Side-chain swaps in a minibinder against ribitol-5-phosphate cytidylyltransferase

The target is bacterial ribitol-5-phosphate cytidylyltransferase: MVVSALIFAGGSGSRMKTTTKPKQFLELYGKPIIIHTIEHFENHPMIDQIVIVCIEGWIDYLENLLLKFHIKKVVKIVSGGTTGQMSIFHGLAAMSDNIQPEDIILIHDGVRPLIDADIITNNIDCVRKHRTAITVKPVIETVIQVNAENAITNVVDRDSCQTAVAPQSFFLSDIYSLHLKAQEDGLIDMTDSATLVRYYGLELFTVMGGPENIKITTPSDFYIFKAIYEARENQQIFG

The starting binder is: SGELYNRGAARLDPSDQLEVIYGGDLIIVTVLGSADAAERAFDVLEDYIKTTNYDLFAWDPEDESAPIADYHFFLQRR

A model of the two together, with the target as the first chain:
């Protein structure tokens, strides 16, 4: 039984300007965001190996970072695809040569550096019990539906809603076979793994995550990351 | 410092709305409104990094999830 992490950080890179670095390489205290993310899986005792999906032109750069930061569990880096779904598939395909029924995969964003060891453990345990694990956050704001004129057409029952984030975790055989089926059906741009799996009728089970499990996408996200990182460091000192 | 603002703001179309924030080793340029304005800002920023010790970071469009795109460029001192 192998427990793997698939960390995806970018697609094909076909629309990237050659003079810019991808945001996953933006640094906090001299360490790129993607390395902050990878270290959670590297240092987790239940994770056996890591596969990374990386923009083609940045794979060598990432390899050098992995050496610099002493990352040892990364077994393969592959290039992304034309959609997020296809980028994830490229990572899954890298593990497809000898899939065992009990092999588990955690699929996670390279720019979500604020997870913790408990979320990884709870995802693995949830897959073993329920076959699927979708990390979620509670919805604390009112959710509405709008039409093309920006008129509200529905107010969603917030108490029955949760936001799906990452990791999203499965048995490797299940998610790999569903990716193959989706491609046969012409479906290559599903929003996330939860959406793909649900489309084919599998039950999805949630793992409650913390509010700090954010995707670093805006300037404010980076400062939130900095503040929480500093708070975690101070807690280690003071207990 | 203010050097980017002086070089960048003076060279940009006054109708382009952008905000520049300085914070330690980081400069953040947010372009409000349009892809055309973002391309003009990018040209200024690309020129700026040729003579400075900053790296320029931008979004991978394939990871973009925001429904309304304000464009963010991060310059980080090496």
């Amino acid at each position: 039984m192998v427990v793997s992490a698939l960390i995806f950080a970018g697609g094909s890179g076909s629309r990237m300007k050659t003079t810019t670095k991808p945001k996953q390489f933006l640094e906090l205290y001299g360490k790129p965001i993607i390395i902050h993310t990878i270290e959670h899986f590297e240092n987790h005792p239940m994770i056996d190996q890591i596969v990374i999906v990386c923009i083609e032109g940045w794979i060598d750069y990432l390899e050098n970072l992995l050496l610099k930061f002493h990352i040892k569990k990364v077994v393969k880096i592959v290039s992304g695809g034309t959609t997020g779904q296809m980028s994830i598939f490229h990572g899954l395909a890298a593990m497809s040569d000898n899939i065992q029924p009990e092999d588990i995969i955690l699929i996670h964003d390279g720019v979500r550096p604020l997870i913790d060891a408990d979320i990884i453990t709870n995802n693995i345990d949830c897959v073993r019990k329920h076959r699927t694990a979708i990390t979620v956050k509670p919805v604390i704001e009112t959710v509405i539906q709008v039409n093309a004129e920006n008129a509200i057409t529905n107010v969603v029952d917030r108490d029955s809603c949760q936001t799906a984030v990452a990791p999203q975790s499965f048995f490797l055989s299940d998610i790999y076979s569903l990716h193959l089926k989706a491609q046969e059906d012409g479906l290559i741009d599903m929003t996330d793994s939860a959406t793909l799996v649900r489309y084919y009728g599998l039950e999805l089970f949630t793992v409650m995550g913390g509010p700090e499990n954010i995707k670093i996408t805006t300037p404010s996200d980076f400062y939130i990351f900095k503040a929480i990182y500093e708070a975690r460091e101070n807690q280690q000192i003071f207990g | 410092s203010g050097e980017l603002y002086n070089r960048g703001a003076a060279r940009l179309d006054p109708s382009d709305q952008l905000e520049v924030i300085y914070g330690g080793d980081l400069i953040i340029v947010t372009v409000l409104g349009s892809a055309d304005a973002a391309e003009r800002a990018f040209d200024v920023l690309e020129d700026y990094i040729k003579t400075t010790n900053y790296d320029l970071f931008a979004w991978d469009p394939e990871d973009e999830s925001a429904p309304i795109a304000d464009y963010h460029f991060f310059l980080q001192r090496r």

All structures and binding effects described here are computed predictions, not measurements.

The first design makes two swaps in the binder, Phe57→Asp and Glu62→Ala. Phe57, on the third strand, rests against target Lys21, Phe25 and Leu26, while Glu62, in the following loop, hydrogen-bonds to target Ser12 and Gly13. Predicted affinity decreases sharply, and no reliable binding pose emerges. Placing a charge against a hydrophobic patch is a likely cause, though the two swaps cannot be separated.

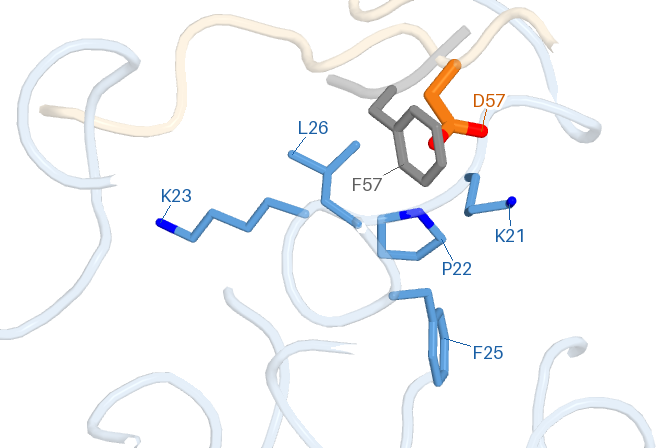
Binder Phe57→Asp, with the old side chain gray, the new one orange, and target Lys21, Phe25 and Leu26 blue. These views use one predicted model apiece and draw its polar contacts as dashes; the description keeps to bonds found in a majority of the models.

Returning to the start, the next design tries Leu56→His. Binder Leu56 touches target Thr20 and pairs its backbone with that of target Lys21. The result is a large predicted loss, with the binder's placement uncertain. A polar ring may fit poorly where the two backbones meet.

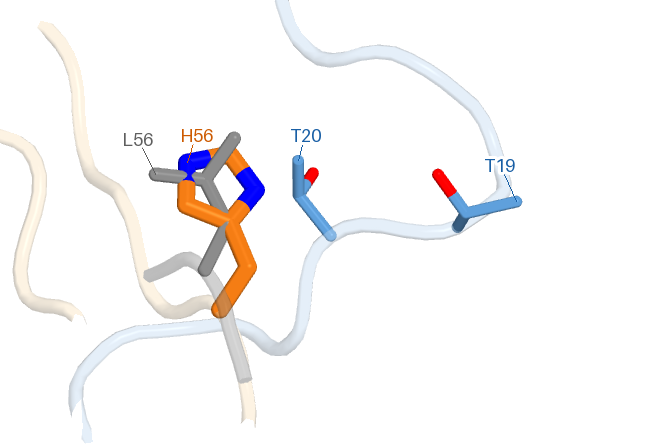
Binder Leu56→His beside target Thr19 and Thr20.

Ile28→Val and Glu62→Gln come together. Binder Ile28, on the second strand, contacts target Pro219 and Tyr223, and binder Glu62 bonds to target Ser12 and Gly13. The design is about level with the start and is not kept. Valine retains both partners, while glutamine lies against target Arg15 instead, suggesting that the loop's original hydrogen bonds are dispensable.

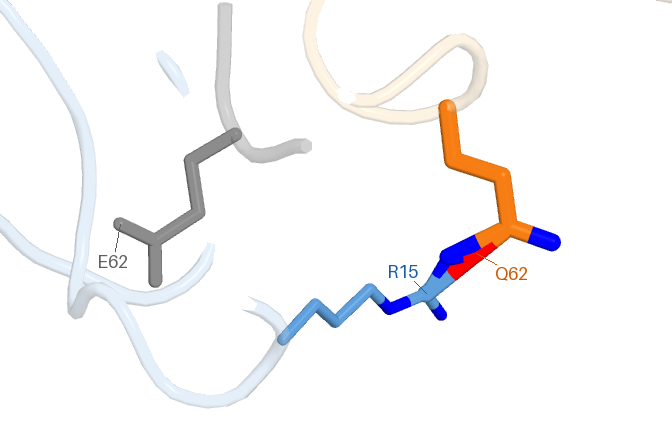
Binder Glu62→Gln near target Arg15, with the old binder overlaid on the new pose.

Another design pairs Trp59→Phe with Pro61→Asn. The binder's third-strand tryptophan touches target Lys23 and Thr217, and its loop proline touches target Arg15. Predicted affinity is essentially unchanged, so the start stands. Phenylalanine additionally reaches target Leu26 and Ile216, while asparagine finds no lasting partner. The effects may cancel.

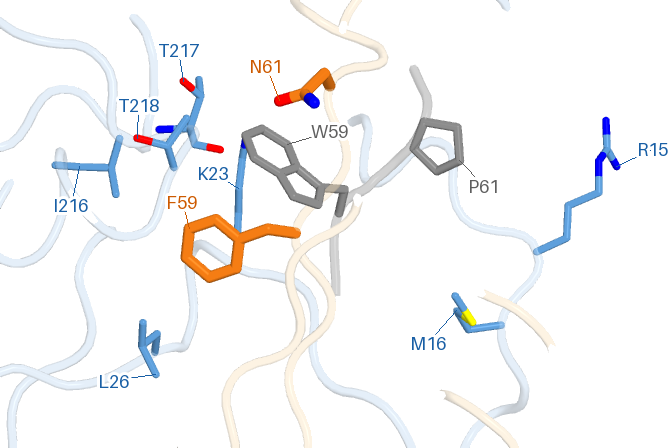
Binder Trp59→Phe and Pro61→Asn among target Arg15, Lys23, Leu26, Ile216 and Thr217.

Leu26→Phe enlarges a residue on the binder's second strand that leans on target Phe222. The modelled interface holds steady, and the swap is set aside. The ring meets target Tyr223 instead, apparently trading one aromatic neighbor for another of similar worth.

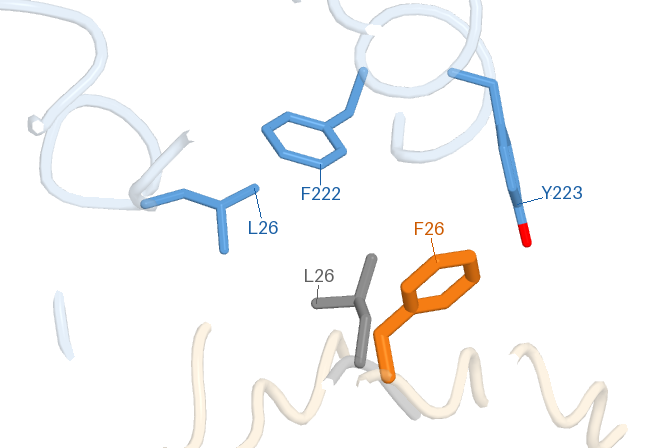
Binder Leu26→Phe near target Phe222 and Tyr223.

Leu56→Tyr and Trp59→Tyr alter the binder's third strand, where leucine meets target Thr20 and Lys21 and tryptophan meets target Lys23 and Thr217. This design is inferior to the start by the score and has no dependable pose. Tyrosine may crowd the backbone pairing at position 56, but either swap could be responsible.

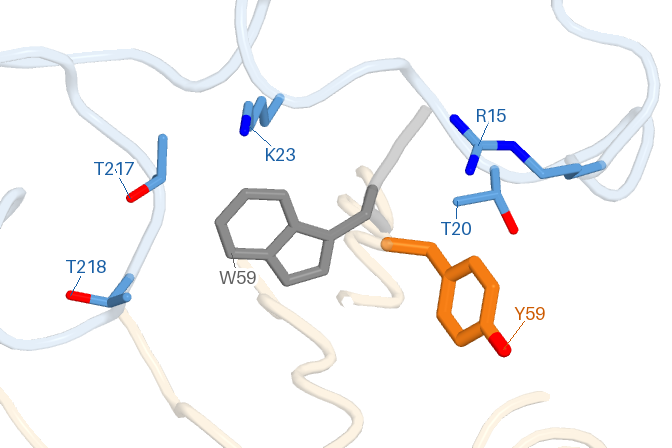
Binder Trp59→Tyr near target Lys23, Thr217 and Thr218.

On the binder's fourth strand, Gln76→Lys replaces a residue that touches target Leu26 and hydrogen-bonds to the backbone of target Glu27. Predicted affinity decreases, and the complex is no longer modelled with confidence. Although lysine might seem a natural partner for glutamate, the neutral amide probably suits that backbone better.

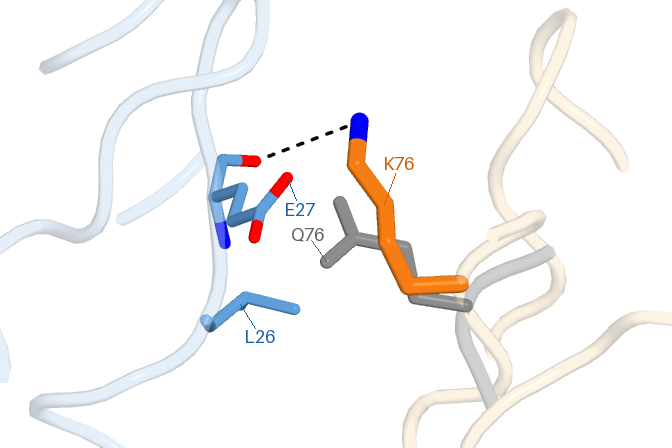
Binder Gln76→Lys beside target Leu26 and Glu27.

Still working from the start, a design combines Phe57→Glu and Pro61→Trp. The binder's phenylalanine covers target Lys21, Phe25 and Leu26, and its proline meets target Arg15. The modelled interface deteriorates badly, leaving no trustworthy pose. As with aspartate, an acid at position 57 seems ill suited to this patch, although the bulky tryptophan may contribute.

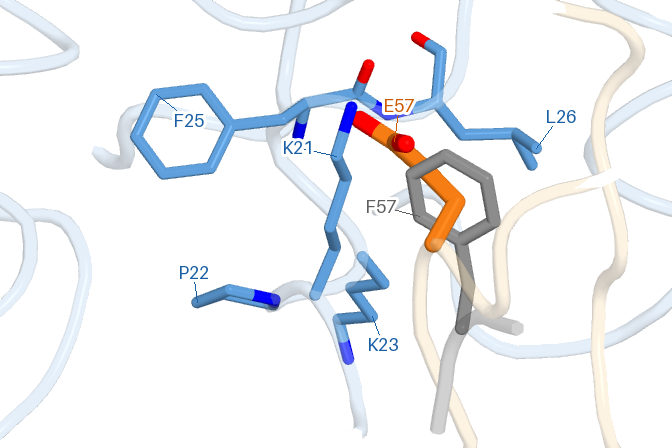
Binder Phe57→Glu near target Lys21, Phe25 and Leu26, with the variant overlaid on the earlier pose.

Asp63→Asn removes a charge from a binder loop residue that only grazes target Lys215. There is no appreciable predicted change, and aspartate stays. Asparagine merely brushes target Gly10 and Gly11, so the position appears peripheral.

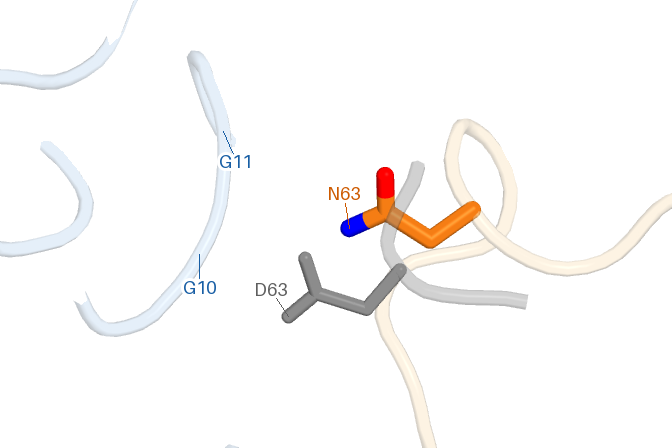
Binder Asp63→Asn near target Gly10 and Gly11, with the old binder overlaid on the new pose.

Phe57→Trp and Trp59→Asp change both aromatics of the binder's third strand. The first faces target Lys21, Phe25 and Leu26, and the second faces target Lys23 and Thr217. By the score, the design is far inferior to the start, and it cannot be placed reliably. Excess bulk at 57, lost ring packing at 59, or both could explain this.

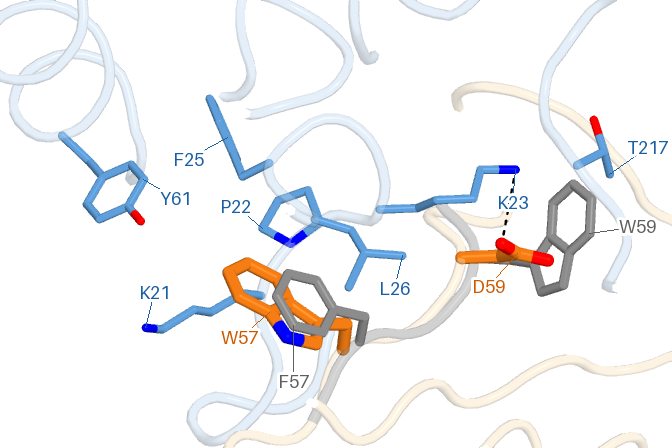
Binder Phe57→Trp and Trp59→Asp among target Lys21, Lys23, Phe25, Leu26 and Thr217.

Trp59→Phe now appears alone, replacing the binder ring that lies against target Lys23 and Thr217. Predicted affinity increases, making this the best design so far. Phenylalanine keeps both partners and adds target Leu26, while binder Glu39 gains a salt bridge to target Arg15. The smaller, wholly nonpolar ring probably seats better, and Pro61→Asn seems to have masked that benefit earlier.

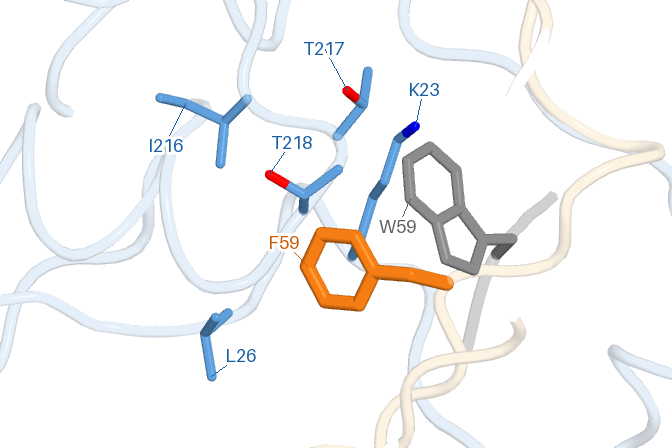
Binder Trp59→Phe beside target Lys23, Leu26 and Thr217.

With Phe59 carried forward in the binder, Leu26→Lys changes the side chain resting on target Phe222. A predicted loss follows, so leucine stays. Lysine reaches target Phe222 and Tyr223, and binder Glu39 switches its salt bridge from target Arg15 to Lys17. Since phenylalanine is tolerated at binder position 26, charge seems a likelier problem than size.

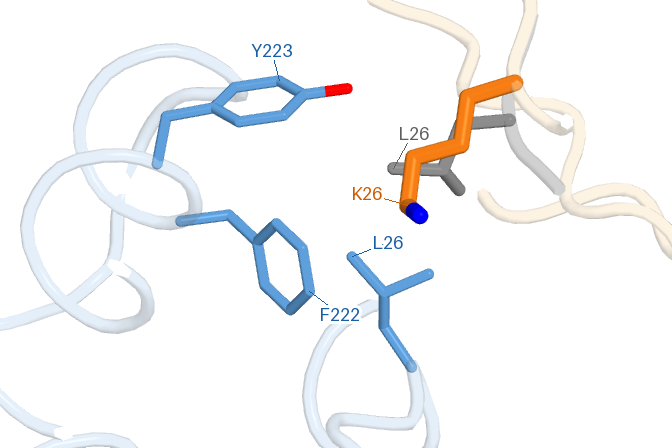
Binder Leu26→Lys near target Phe222 and Tyr223.

Next come Phe42→Glu and Asp60→Pro. In the best design so far, binder Phe42, on the second helix, touches target Thr20, while binder Asp60, in the loop, has no stable contact. The modelled interface improves greatly, and both swaps are kept.

The binder shifts, and its Glu42 lies against target Lys17 and hydrogen-bonds to target Thr20. Binder Asp43 gains a salt bridge to that lysine, binder Glu46 a hydrogen bond to that threonine, and binder Ala58 a backbone bond to target Lys21. An acid plausibly suits this polar, positively charged target loop. Proline has no steady partner but may stiffen the binder's loop, so neither swap earns sole credit.

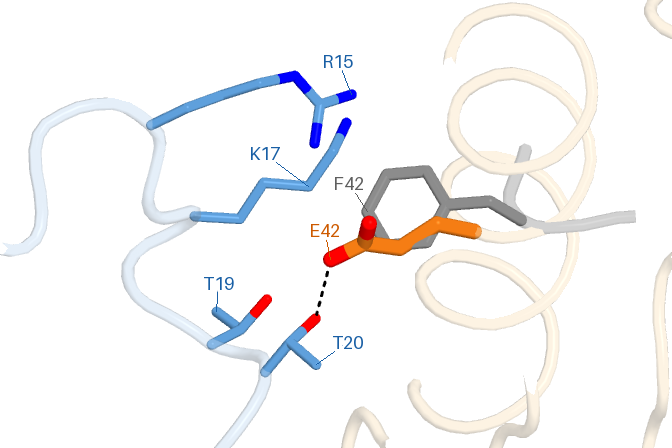
Binder Phe42→Glu among target Arg15, Lys17, Thr19 and Thr20.

Glu62→His and His72→Leu are tested on this new background. Binder Glu62 now forms a salt bridge with target Lys215, and binder His72, on the fourth strand, sits against target Pro219. Predicted affinity decreases steeply, and both swaps are dropped. Leucine still touches the proline, but the salt bridge disappears, as does the bond from binder Glu46 to target Thr20. These polar losses may explain the decline, though leucine could share the blame.

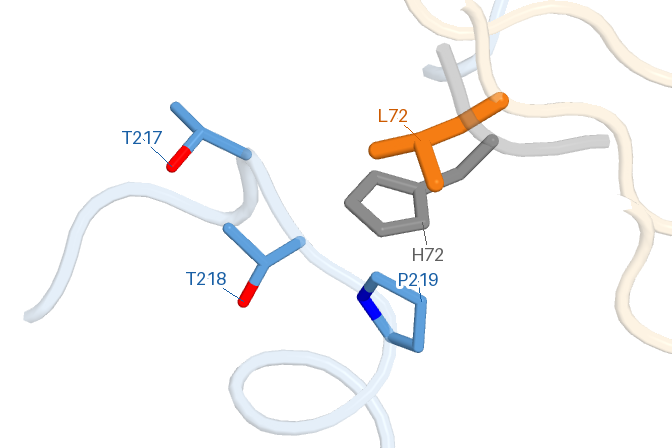
Binder His72→Leu near target Thr217, Thr218 and Pro219.

Phe59→Leu exchanges the binder ring that contacts target Lys23, Leu26 and Thr217 for a branched side chain. The result is inferior by the score to the best design so far. Leucine touches target Lys23 and Thr218 but loses the other partners, suggesting that a flat ring spans this site better.

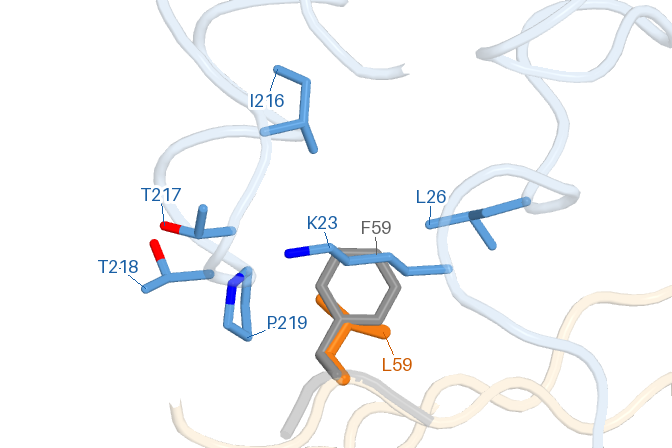
Binder Phe59→Leu among target Lys23, Leu26, Thr217 and Thr218.

Gly23→Asp is paired with Phe74→Val. Binder Gly23, on the first strand, scarcely reaches target Tyr223, while binder Phe74, on the fourth, contacts target Leu26, Pro219 and Phe222. The pair brings a predicted gain and is carried forward. Aspartate hydrogen-bonds to target Tyr223, valine gives up only target Phe222, and binder Phe59 extends to target Thr218 and Pro219. The new bond may help, as may a closer fit around the smaller valine.

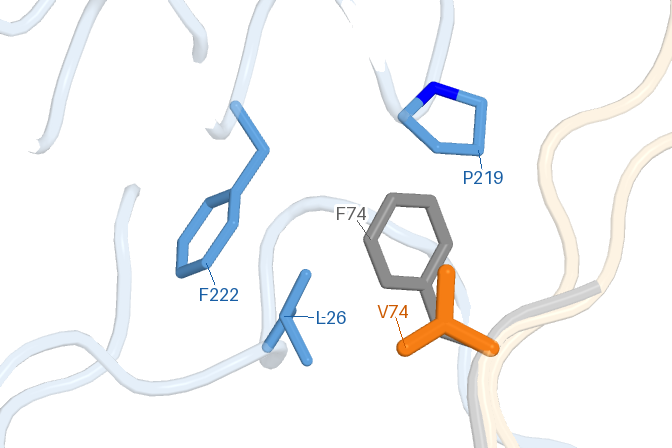
Binder Phe74→Val beside target Leu26, Pro219 and Phe222.

His72→Tyr enlarges a binder ring that now touches target Thr218 and Pro219. The modelled interface deteriorates, so histidine stays. Tyrosine keeps the same partners, and binder Glu62 even gains a salt bridge to target Lys23, so the contacts do not explain the loss.

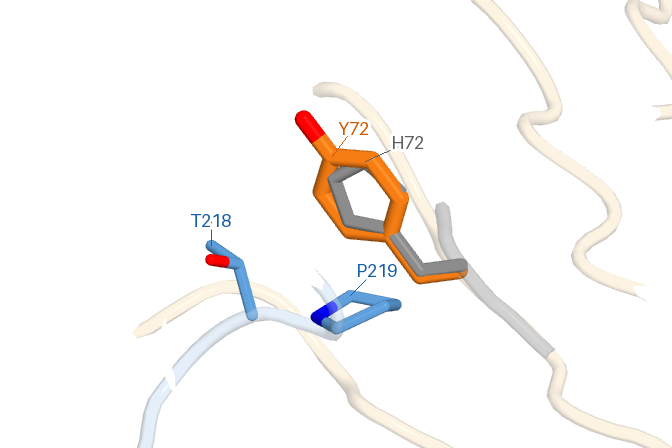
Binder His72→Tyr beside target Thr218 and Pro219.

The best design overall carries Gly23→Asp, Phe42→Glu, Trp59→Phe, Asp60→Pro and Phe74→Val. It is far superior to the start by the score, and its interface is predicted with confidence.

Its sequence is: SGELYNRGAARLDPSDQLEVIYDGDLIIVTVLGSADAAERAEDVLEDYIKTTNYDLFAFPPEDESAPIADYHFVLQRR

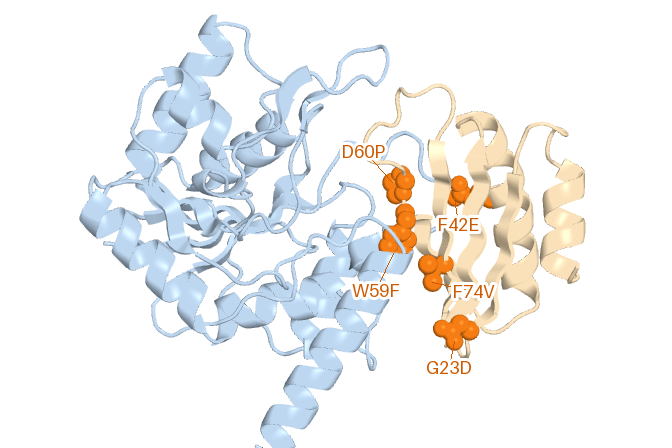
The final complex, with the target pale blue, the binder pale orange, and side chains that differ from the start as orange spheres.

Against this target, the predictions favor a binder whose third strand pairs its backbone, through Leu56 and Ala58, with target Lys21 and Lys23. Phenylalanines at binder positions 57 and 59 cover the surface around target Leu26. Nonpolar side chains at binder positions 26, 28 and 74 suit the target helix bearing Pro219, Phe222 and Tyr223, and the binder's His72 and Gln76 are best retained.

Around this core, the predictions favor acids at binder positions 42, 43 and 46, facing target Lys17, Thr19 and Thr20, and at position 23, facing target Tyr223. The binder's Glu42 is supported only together with Pro60, and its Asp23 only together with Val74. Designs fare worse in the predictions when they put charge at binder positions 26, 57 or 59, a polar ring at 56, or leucine in place of the ring at 59, although several of these lessons rest on paired swaps.